# A nanobody against the ribosomal processing cysteine protease Prp

The target is the ribosomal processing cysteine protease Prp from Oscillospiraceae.

Target sequence: MIQCRFLVDSENACCVGIEFSGHAGGEKGTDIVCAAVSSAVYLTANAVTDVLFVKADITAEDGYLRLQIPVADEPKCRPFFRALEVHIQNLREEYPKSINMSNKEV

Starting nanobody: EVQLVESGGGLVQTGDSLRLSCAASGSTSGLFVMAWFRQAPGKQRELVARVFLNGDKKYADFAKVRFTISRDTAKQTVYLQMSSLRPEDTAVYYCAVLEFTTQYWGQGTQVTVSS

Computed backbone of the complex, before any changes:
Amino acid sequence: MIQCRFLVDSENACCVGIEFSGHAGGEKGTDIVCAAVSSAVYLTANAVTDVLFVKADITAEDGYLRLQIPVADEPKCRPFFRALEVHIQNLREEYPKSINMSNKEV
Amino acid sequence: EVQLVESGGGLVQTGDSLRLSCAASGSTSGLFVMAWFRQAPGKQRELVARVFLNGDKKYADFAKVRFTISRDTAKQTVYLQMSSLRPEDTAVYYCAVLEFTTQYWGQGTQVTVSS
Repeated sequence: MIQCRFLVDSENACCVGIEFSGHAGGEKGTDIVCAAVSSAVYLTANAVTDVLFVKADITAEDGYLRLQIPVADEPKCRPFFRALEVHIQNLREEYPKSINMSNKEV
Repeated sequence: EVQLVESGGGLVQTGDSLRLSCAASGSTSGLFVMAWFRQAPGKQRELVARVFLNGDKKYADFAKVRFTISRDTAKQTVYLQMSSLRPEDTAVYYCAVLEFTTQYWGQGTQVTVSS
């Protein structure tokens, strides 16, 4: 099960990051779902850091990525986080047993 | 798309109580956080209180004693019980909710506390 978490700043109730973890499960062909989610997550991270030049806190390991932005930068990152949400939601509709979406307070 | 309908505002006297309601519709998931903000004339919008899906609550310092936030998850509705109202509580009160990356805002309801 791939876990896609949108990080929430409790003071402002807004999305200040993303966290991707896990694997698509044990079935053959689920690696393509993991690759699709991972590619979208890295696109979003690169947009935040290399297009918007936001100084984000990033942790990346095999099968894991976490990105958190300063709350002041949320307005300019919001379109990219929203685009990721829409994309992952569409993938989840096709692969509902492989992808979970949720929020996590930070 | 989430839509919010606020109610319960009005004109009251110092010391009165008032209960605000906000009903959400159109959510494709459980709303992770539901909140009340307020904006007085000439001031920035400020958090009053928020409640998470798991029931955890947080209040601004000015609200800790006099206000109570609650939610009904089945109805997707958040409430703000305000007591011992003061003229400085006069503001437009906004309901806000978060679904994944997007905040949704209500139109606001006016609360006016006369001395």

Every structure and every ranking below is computed; none has been measured.

## CDR3 and the strands it meets

Q: What happens when the binder takes two edits at once, F to A at position 52 in CDR2 and F to L at position 100 in CDR3?

A: This design ranks far worse, so the starting nanobody stays the parent sequence. Counting along the chain, the parent's F52 packs against the target's E105, while F100 packs on F6, E85, M101 and S102 and its backbone hydrogen-bonds to N103. The edited design has no pose the prediction trusts. Both edits remove an aromatic ring, which may be the cost, but the pair can't be separated.

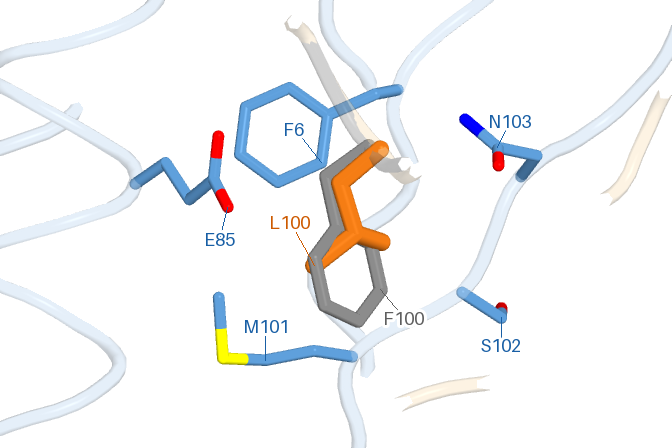
F to L at position 100, near target residues F6, E85, M101, S102 and N103; the old side chain is gray, the new one orange and the target's residues blue. Dashes in these pictures mark polar contacts in a single prediction; only those that persist from model to model count as bonds in the text.

Q: How does the binder respond to L to V at position 98 and T to S at position 101, both in CDR3?

A: It ranks better and becomes the new parent sequence. V98 keeps contact with the target's A13 but gives up V8 and C14. S101 still packs on F6, C15 and F81 and holds its hydrogen bonds to E85, and its side chain adds one to the backbone of F81. The unedited T102 now hydrogen-bonds to R82 and E85. The added polar contacts may explain the gain, though neither edit is tested alone.

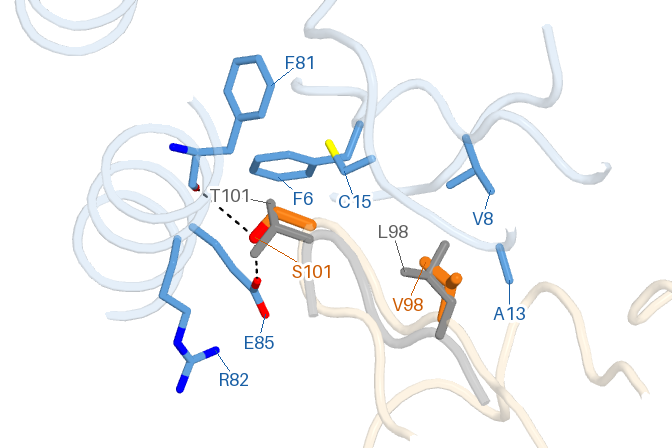
T to S at position 101 and L to V at position 98, with target residues F6, V8, A13, C15, F81, R82 and E85.

Q: Can CDR1 take V to S at position 33 while CDR3 takes F to M at position 100?

A: The design ranks far worse, and the parent sequence is kept. V33 makes only slight contact with the target's V8, whereas F100 covers F6, E85, M101 and S102. No reliable placement emerges for the edited binder. M is greasy but not aromatic, so a lost ring is a possible reason, with the edit at position 33 an open question.

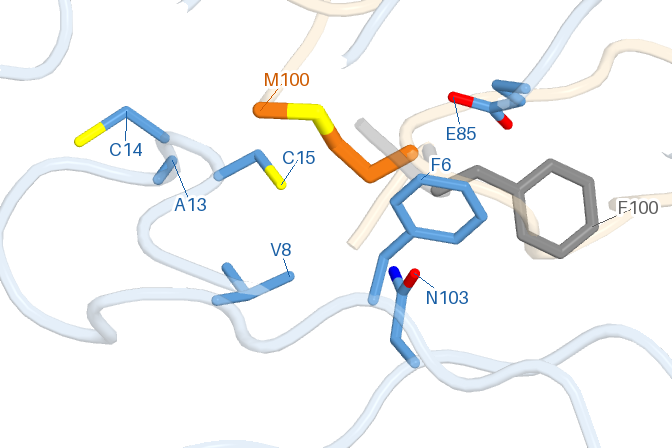
F to M at position 100, with target residues F6, V8, A13, C14, C15, E85 and N103.

Q: What do F to Y at position 32 in CDR1 and K to I at position 58 in CDR2 do together?

A: They give a design that ranks far worse, so the parent sequence does not change. F32 lies on the target's V8, N103, K104 and E105, and K58 forms a salt bridge with E105. The prediction finds no dependable pose after the edits. I carries no charge and cannot form that salt bridge, a likely part of the loss; the share due to Y32 is unknown.

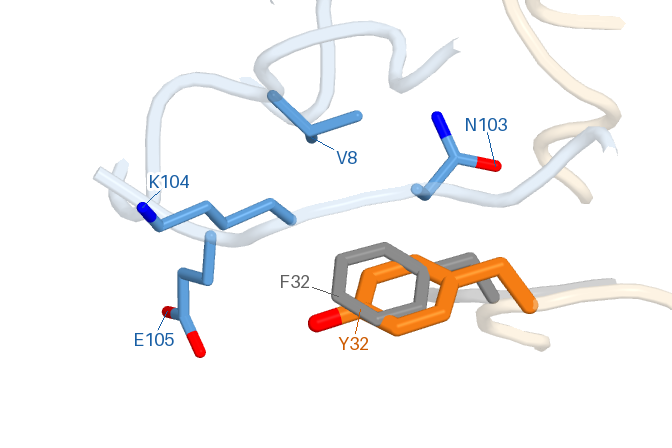
F to Y at position 32, with target residues V8, N103, K104 and E105.

## Positions 100 and 101, and the charged loops

Q: What if neighbours in CDR3 change together, F to V at position 100 and S to N at position 101?

A: The result ranks far worse and is not carried forward. In the parent sequence, F100 packs on the target's F6, E85, M101 and S102, and S101 sits among F6, C15, F81 and E85. The edited loop is not placed with any confidence. V is smaller than F and has no ring, while N is bulkier than S; either could be responsible.

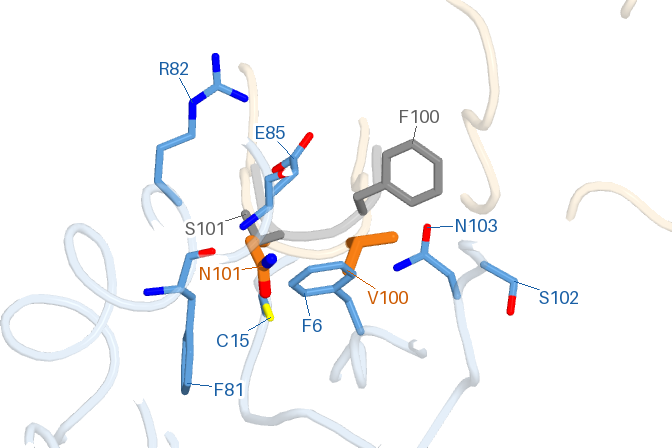
F to V at position 100 and S to N at position 101, laid onto the earlier design's pose, with target residues F6, C15, F81, R82, E85, S102 and N103.

Q: How does the binder fare with K to E at position 58 and S to L at position 101?

A: It ranks far worse, leaving the parent sequence in place. K58 pairs with the target's E105, and an E there would bring negative charge to negative charge. S101 hydrogen-bonds to E85 through its side chain, which L cannot do. Each change is chemically unfavorable on paper, but without a trustworthy pose the two effects cannot be told apart.

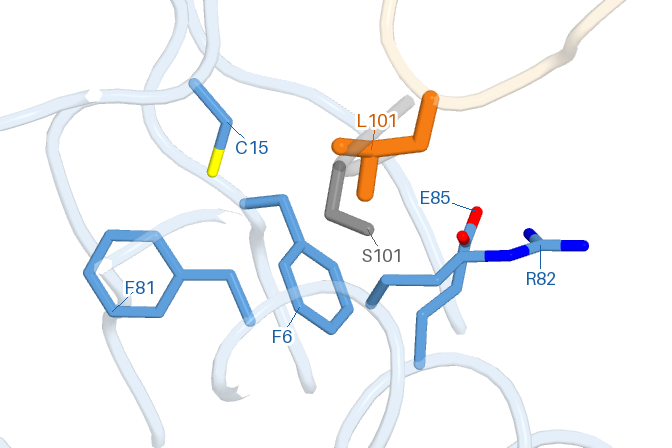
S to L at position 101, with target residues F6, C15, F81, R82 and E85.

Q: What follows from F to T at position 32 and R to Q at position 50?

A: Predicted binding is reduced, though less drastically than a collapse, and the parent sequence stands. This time the pose holds. T32 gains a hydrogen bond to the target's N103 but no longer packs on V8, K104 or E105. Q50 swaps R50's packing on S10 for a hydrogen bond to that residue's backbone. Elsewhere, T102 loses its bond to R82, and E99 comes near the like-charged E85. The smaller surface at position 32 probably contributes.

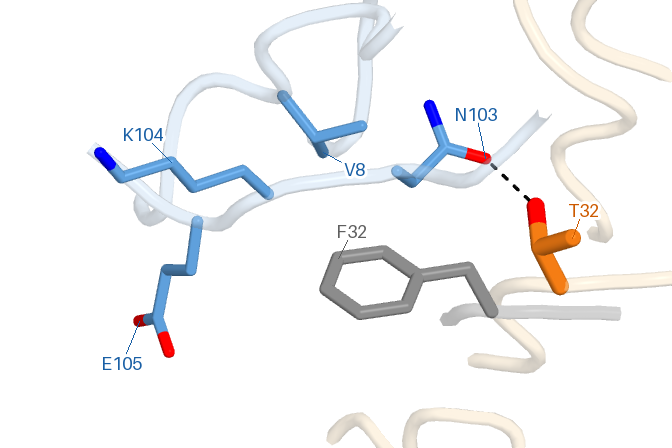
F to T at position 32, with target residues V8, N103, K104 and E105.

Q: Does the loop accept F to V at position 100 alongside S to W at position 101?

A: The design ranks far worse, so nothing is carried forward. S101 is a small residue touching the target's F6, C15, F81 and E85, with hydrogen bonds to E85. W is far larger and may not fit there, while V100 again lacks a ring. The prediction gives no firm pose from which to judge either idea.

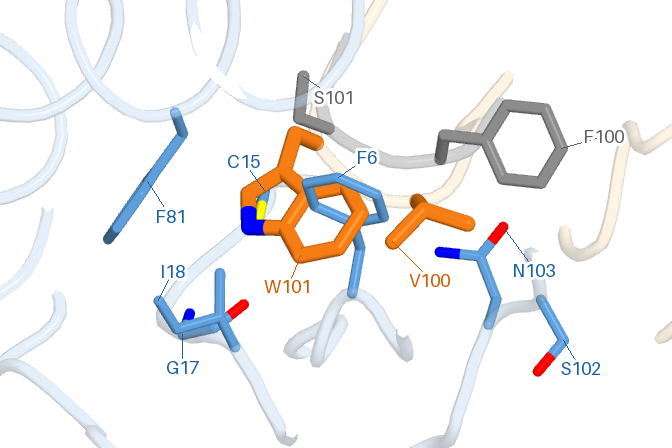
F to V at position 100 and S to W at position 101, laid onto the earlier design's pose, with target residues F6, C15, G17, I18, F81, S102 and N103.

## CDR3 beside the target's helices

Q: What is the effect of E to D at position 99 and S to E at position 101?

A: Again the ranking falls far below the parent sequence, which remains. E99 has only marginal contact with the target's E85 and N103, so its shortening to D looks the milder edit. S101 hydrogen-bonds to E85; an E in its place sets two negative charges close together, a plausible reason for the loss of a confident pose.

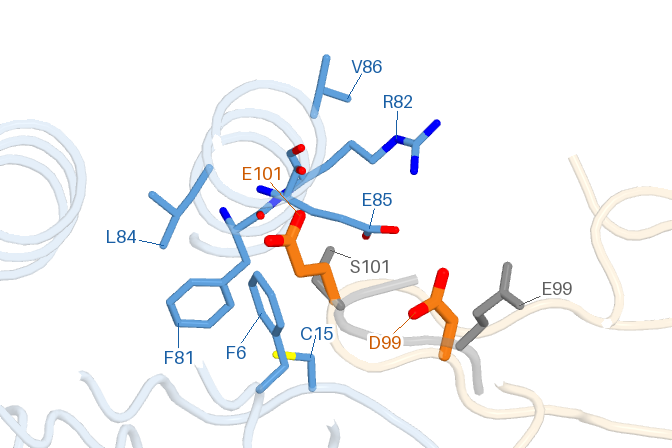
S to E at position 101 and E to D at position 99, laid onto the earlier design's pose, with target residues F6, C15, F81, R82, L84, E85 and V86.

Q: And F to Y at position 100 with T to S at position 102?

A: This design ranks far better and becomes the parent sequence. Y100 keeps all of F100's contacts: packing on the target's F6, E85, M101 and S102, and the backbone hydrogen bond to N103. S102 keeps its bond to E85 but not the one to R82. Around them, L47 now packs on E11, W105 on A13, and Q103 trades a bond to the backbone of A13 for one to E74. These shifts are modest, and the contacts do not fully explain so large a gain.

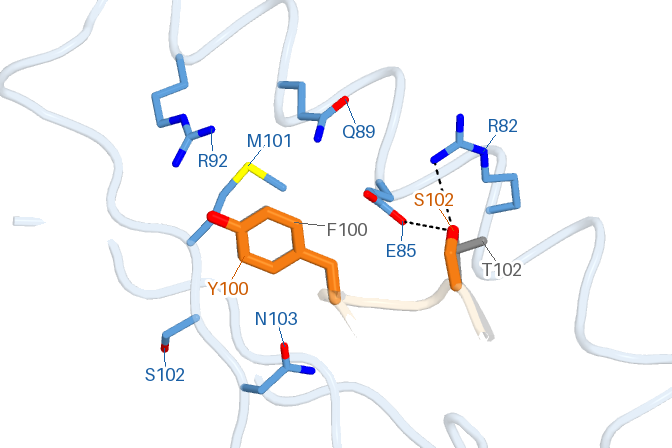
F to Y at position 100 and T to S at position 102, with target residues R82, E85, Q89, R92, M101, S102 and N103.

Q: What if position 100 goes from Y to R and position 103 from Q to T?

A: The design ranks far worse, and the parent sequence is unchanged. Y100 packs on the target's F6, E85, M101 and S102, and Q103 hydrogen-bonds to E74. R brings a charge and no aromatic ring to a spot that includes the greasy F6 and M101, which may be why no secure pose appears. T103 could also matter.

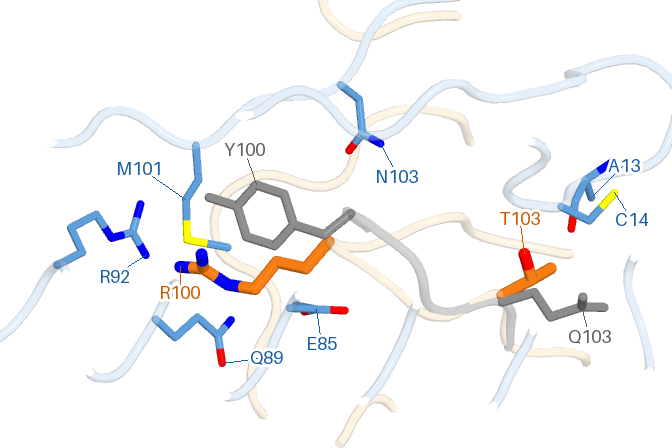
Y to R at position 100 and Q to T at position 103, laid onto the earlier design's pose, with target residues A13, C14, E85, Q89, R92, M101 and N103.

## CDR1, CDR2 and their links to CDR3

Q: What do R to P at position 50 and S to T at position 101 bring?

A: They bring a far worse ranking, so the parent sequence is retained. R50 hydrogen-bonds to the target's S10 and forms a salt bridge with E11; P, uncharged, can do neither with its side chain. T101 is the residue the starting nanobody carried, and it had a confident pose there. That makes P50 the likelier culprit, though not a proven one.

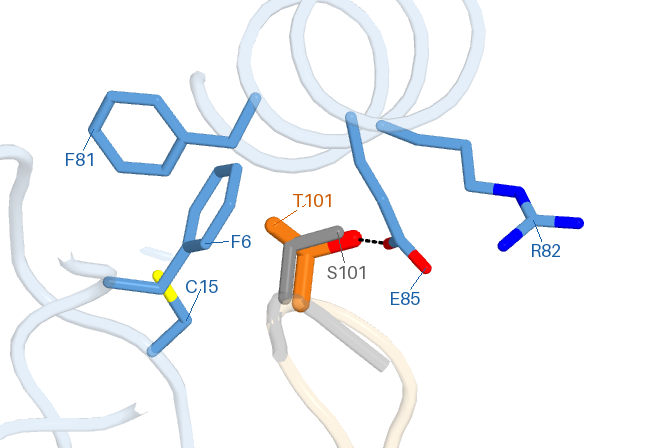
S to T at position 101, with target residues F6, C15, F81, R82 and E85.

Q: Is there room for F to W at position 32 together with S to R at position 101?

A: Apparently not: the design ranks far worse and the parent sequence stays. F32 already packs on the target's V8, N103, K104 and E105. W keeps the aromatic character but is larger, and R is much larger than the S it replaces. Excess bulk is one possible reason, yet with no credible pose the blame cannot be assigned.

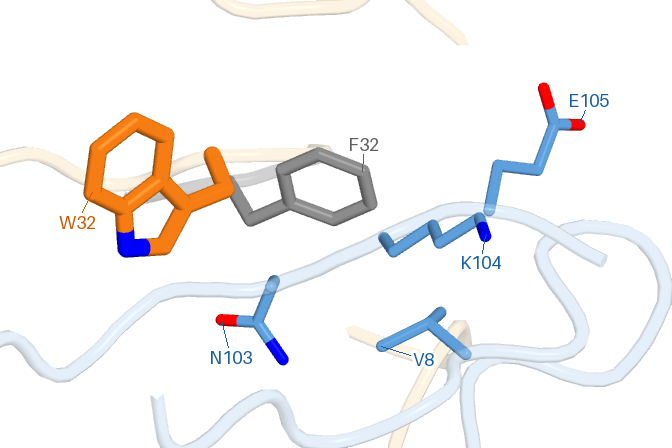
F to W at position 32, laid onto the earlier design's pose, with target residues V8, N103, K104 and E105.

Q: How does CDR1 respond to S to E at position 29 and V to L at position 33?

A: The design ranks better and is the new parent sequence. S29 has no steady contact, whereas E29 forms a salt bridge with the target's R92. L33 packs on S10, where V33 made only slight contact. In CDR2, R50 now pairs with E105 and K58 with E11, an exchange of partners. The new pairing of opposite charges at position 29 is a reasonable explanation, but L33 arrives with it.

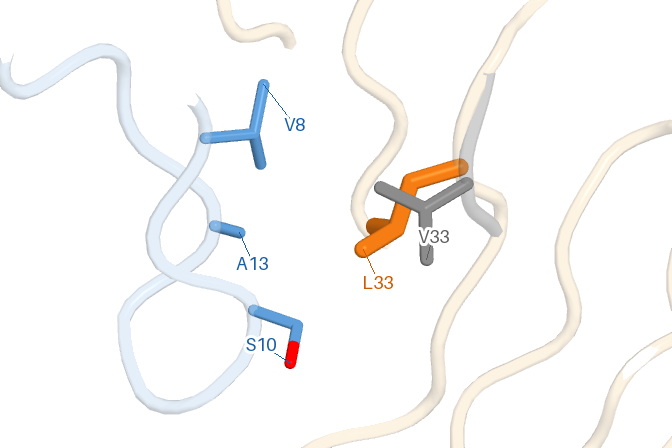
V to L at position 33, with target residues V8, S10 and A13.

Q: What if the aromatic ring moves along by one, Y to S at position 100 and S to Y at position 101?

A: Predicted binding is much reduced, and the parent sequence is kept. The pose is still readable. S100 retains E85 and the backbone bond to N103 but loses packing on the target's F6, M101 and S102 and a hydrogen bond to R92. Y101 reaches F6, C15, E85 and M101, yet loses F81 and its side chain's bond to E85. R50's new bond to S10 does not compensate. The ring seems to serve better at position 100.

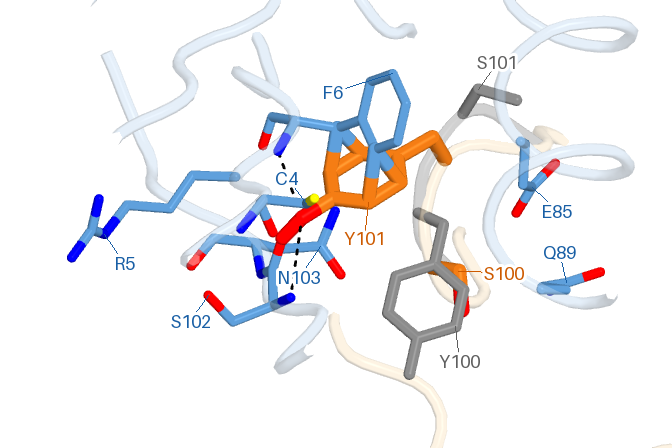
S to Y at position 101 and Y to S at position 100, with target residues C4, R5, F6, E85, Q89, S102 and N103.

Q: What comes of K to N at position 58 and Y to I at position 100?

A: A far worse ranking; the parent sequence holds. K58 has a salt bridge with the target's E11 that neutral N cannot make. Y100 packs on F6, E85, M101 and S102 and hydrogen-bonds to R92, and I offers neither a ring nor a polar group. Both losses are plausible causes, and the pose is too uncertain to weigh them.

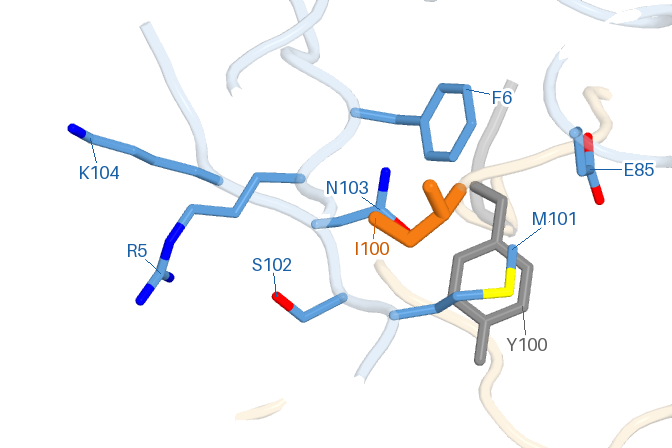
Y to I at position 100, laid onto the earlier design's pose, with target residues R5, F6, E85, M101, S102, N103 and K104.

Q: Can S to R at position 101 and S to E at position 102 work side by side?

A: The design ranks far worse and the parent sequence remains. S101 packs on the target's F6, C15, F81 and E85, and S102 hydrogen-bonds to R82 and E85. R101 is much bulkier, and E102 puts a negative charge near E85. Either may disturb the loop, which no longer has a pose worth trusting.

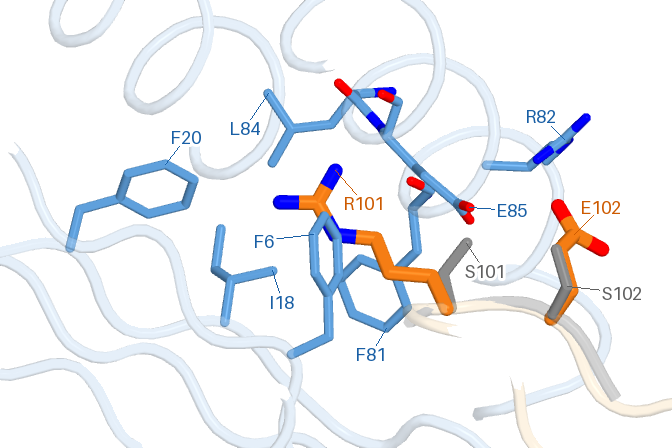
S to R at position 101 and S to E at position 102, laid onto the earlier design's pose, with target residues F6, I18, F20, F81, R82, L84 and E85.

The overall best is therefore the design with E29 and L33, which also carries V98, Y100, S101 and S102. It ranks far better than the starting nanobody.

Final nanobody: EVQLVESGGGLVQTGDSLRLSCAASGSTEGLFLMAWFRQAPGKQRELVARVFLNGDKKYADFAKVRFTISRDTAKQTVYLQMSSLRPEDTAVYYCAVVEYSSQYWGQGTQVTVSS

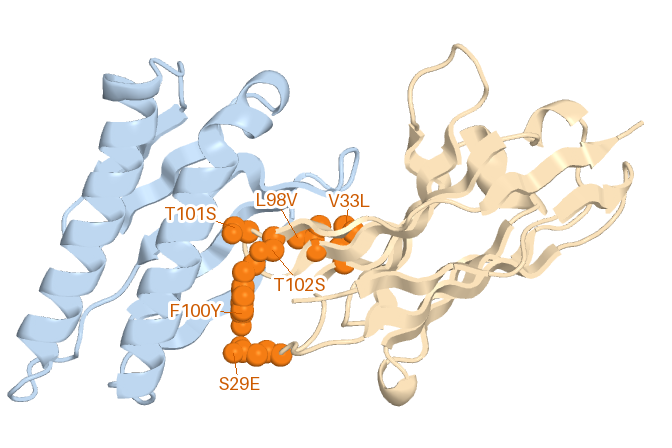
The whole final complex, with the target pale blue, the binder pale orange and the side chains that differ from the start as orange spheres.

## What this target wants from a binder

Q: Which positions carry the interface, and what does each need?

A: The predictions favor an aromatic residue at position 100, against the target's F6, E85, M101 and S102. F works and Y appears in the better designs, while L, M, V, I, R and S all rank far worse, though always alongside another edit. Position 101 favors a small residue with a hydroxyl, beside F81 and E85: S is in the best design and T in the starting one, while N, L, W, E, R and Y all sit in designs that fail badly.

Position 32 favors F. T ranks worse, and Y and W far worse, each in a pair. Positions 50 and 58 favor positive charge facing E11 and E105, and E at position 29 suits R92. S at position 102 keeps polar contact with R82 and E85.

Q: What is best avoided?

A: The predictions advise against losing the ring at position 100, adding bulk or negative charge at position 101, and removing the positive charge at position 50 or 58. Because every design changes two residues, these are well-supported leads rather than isolated effects.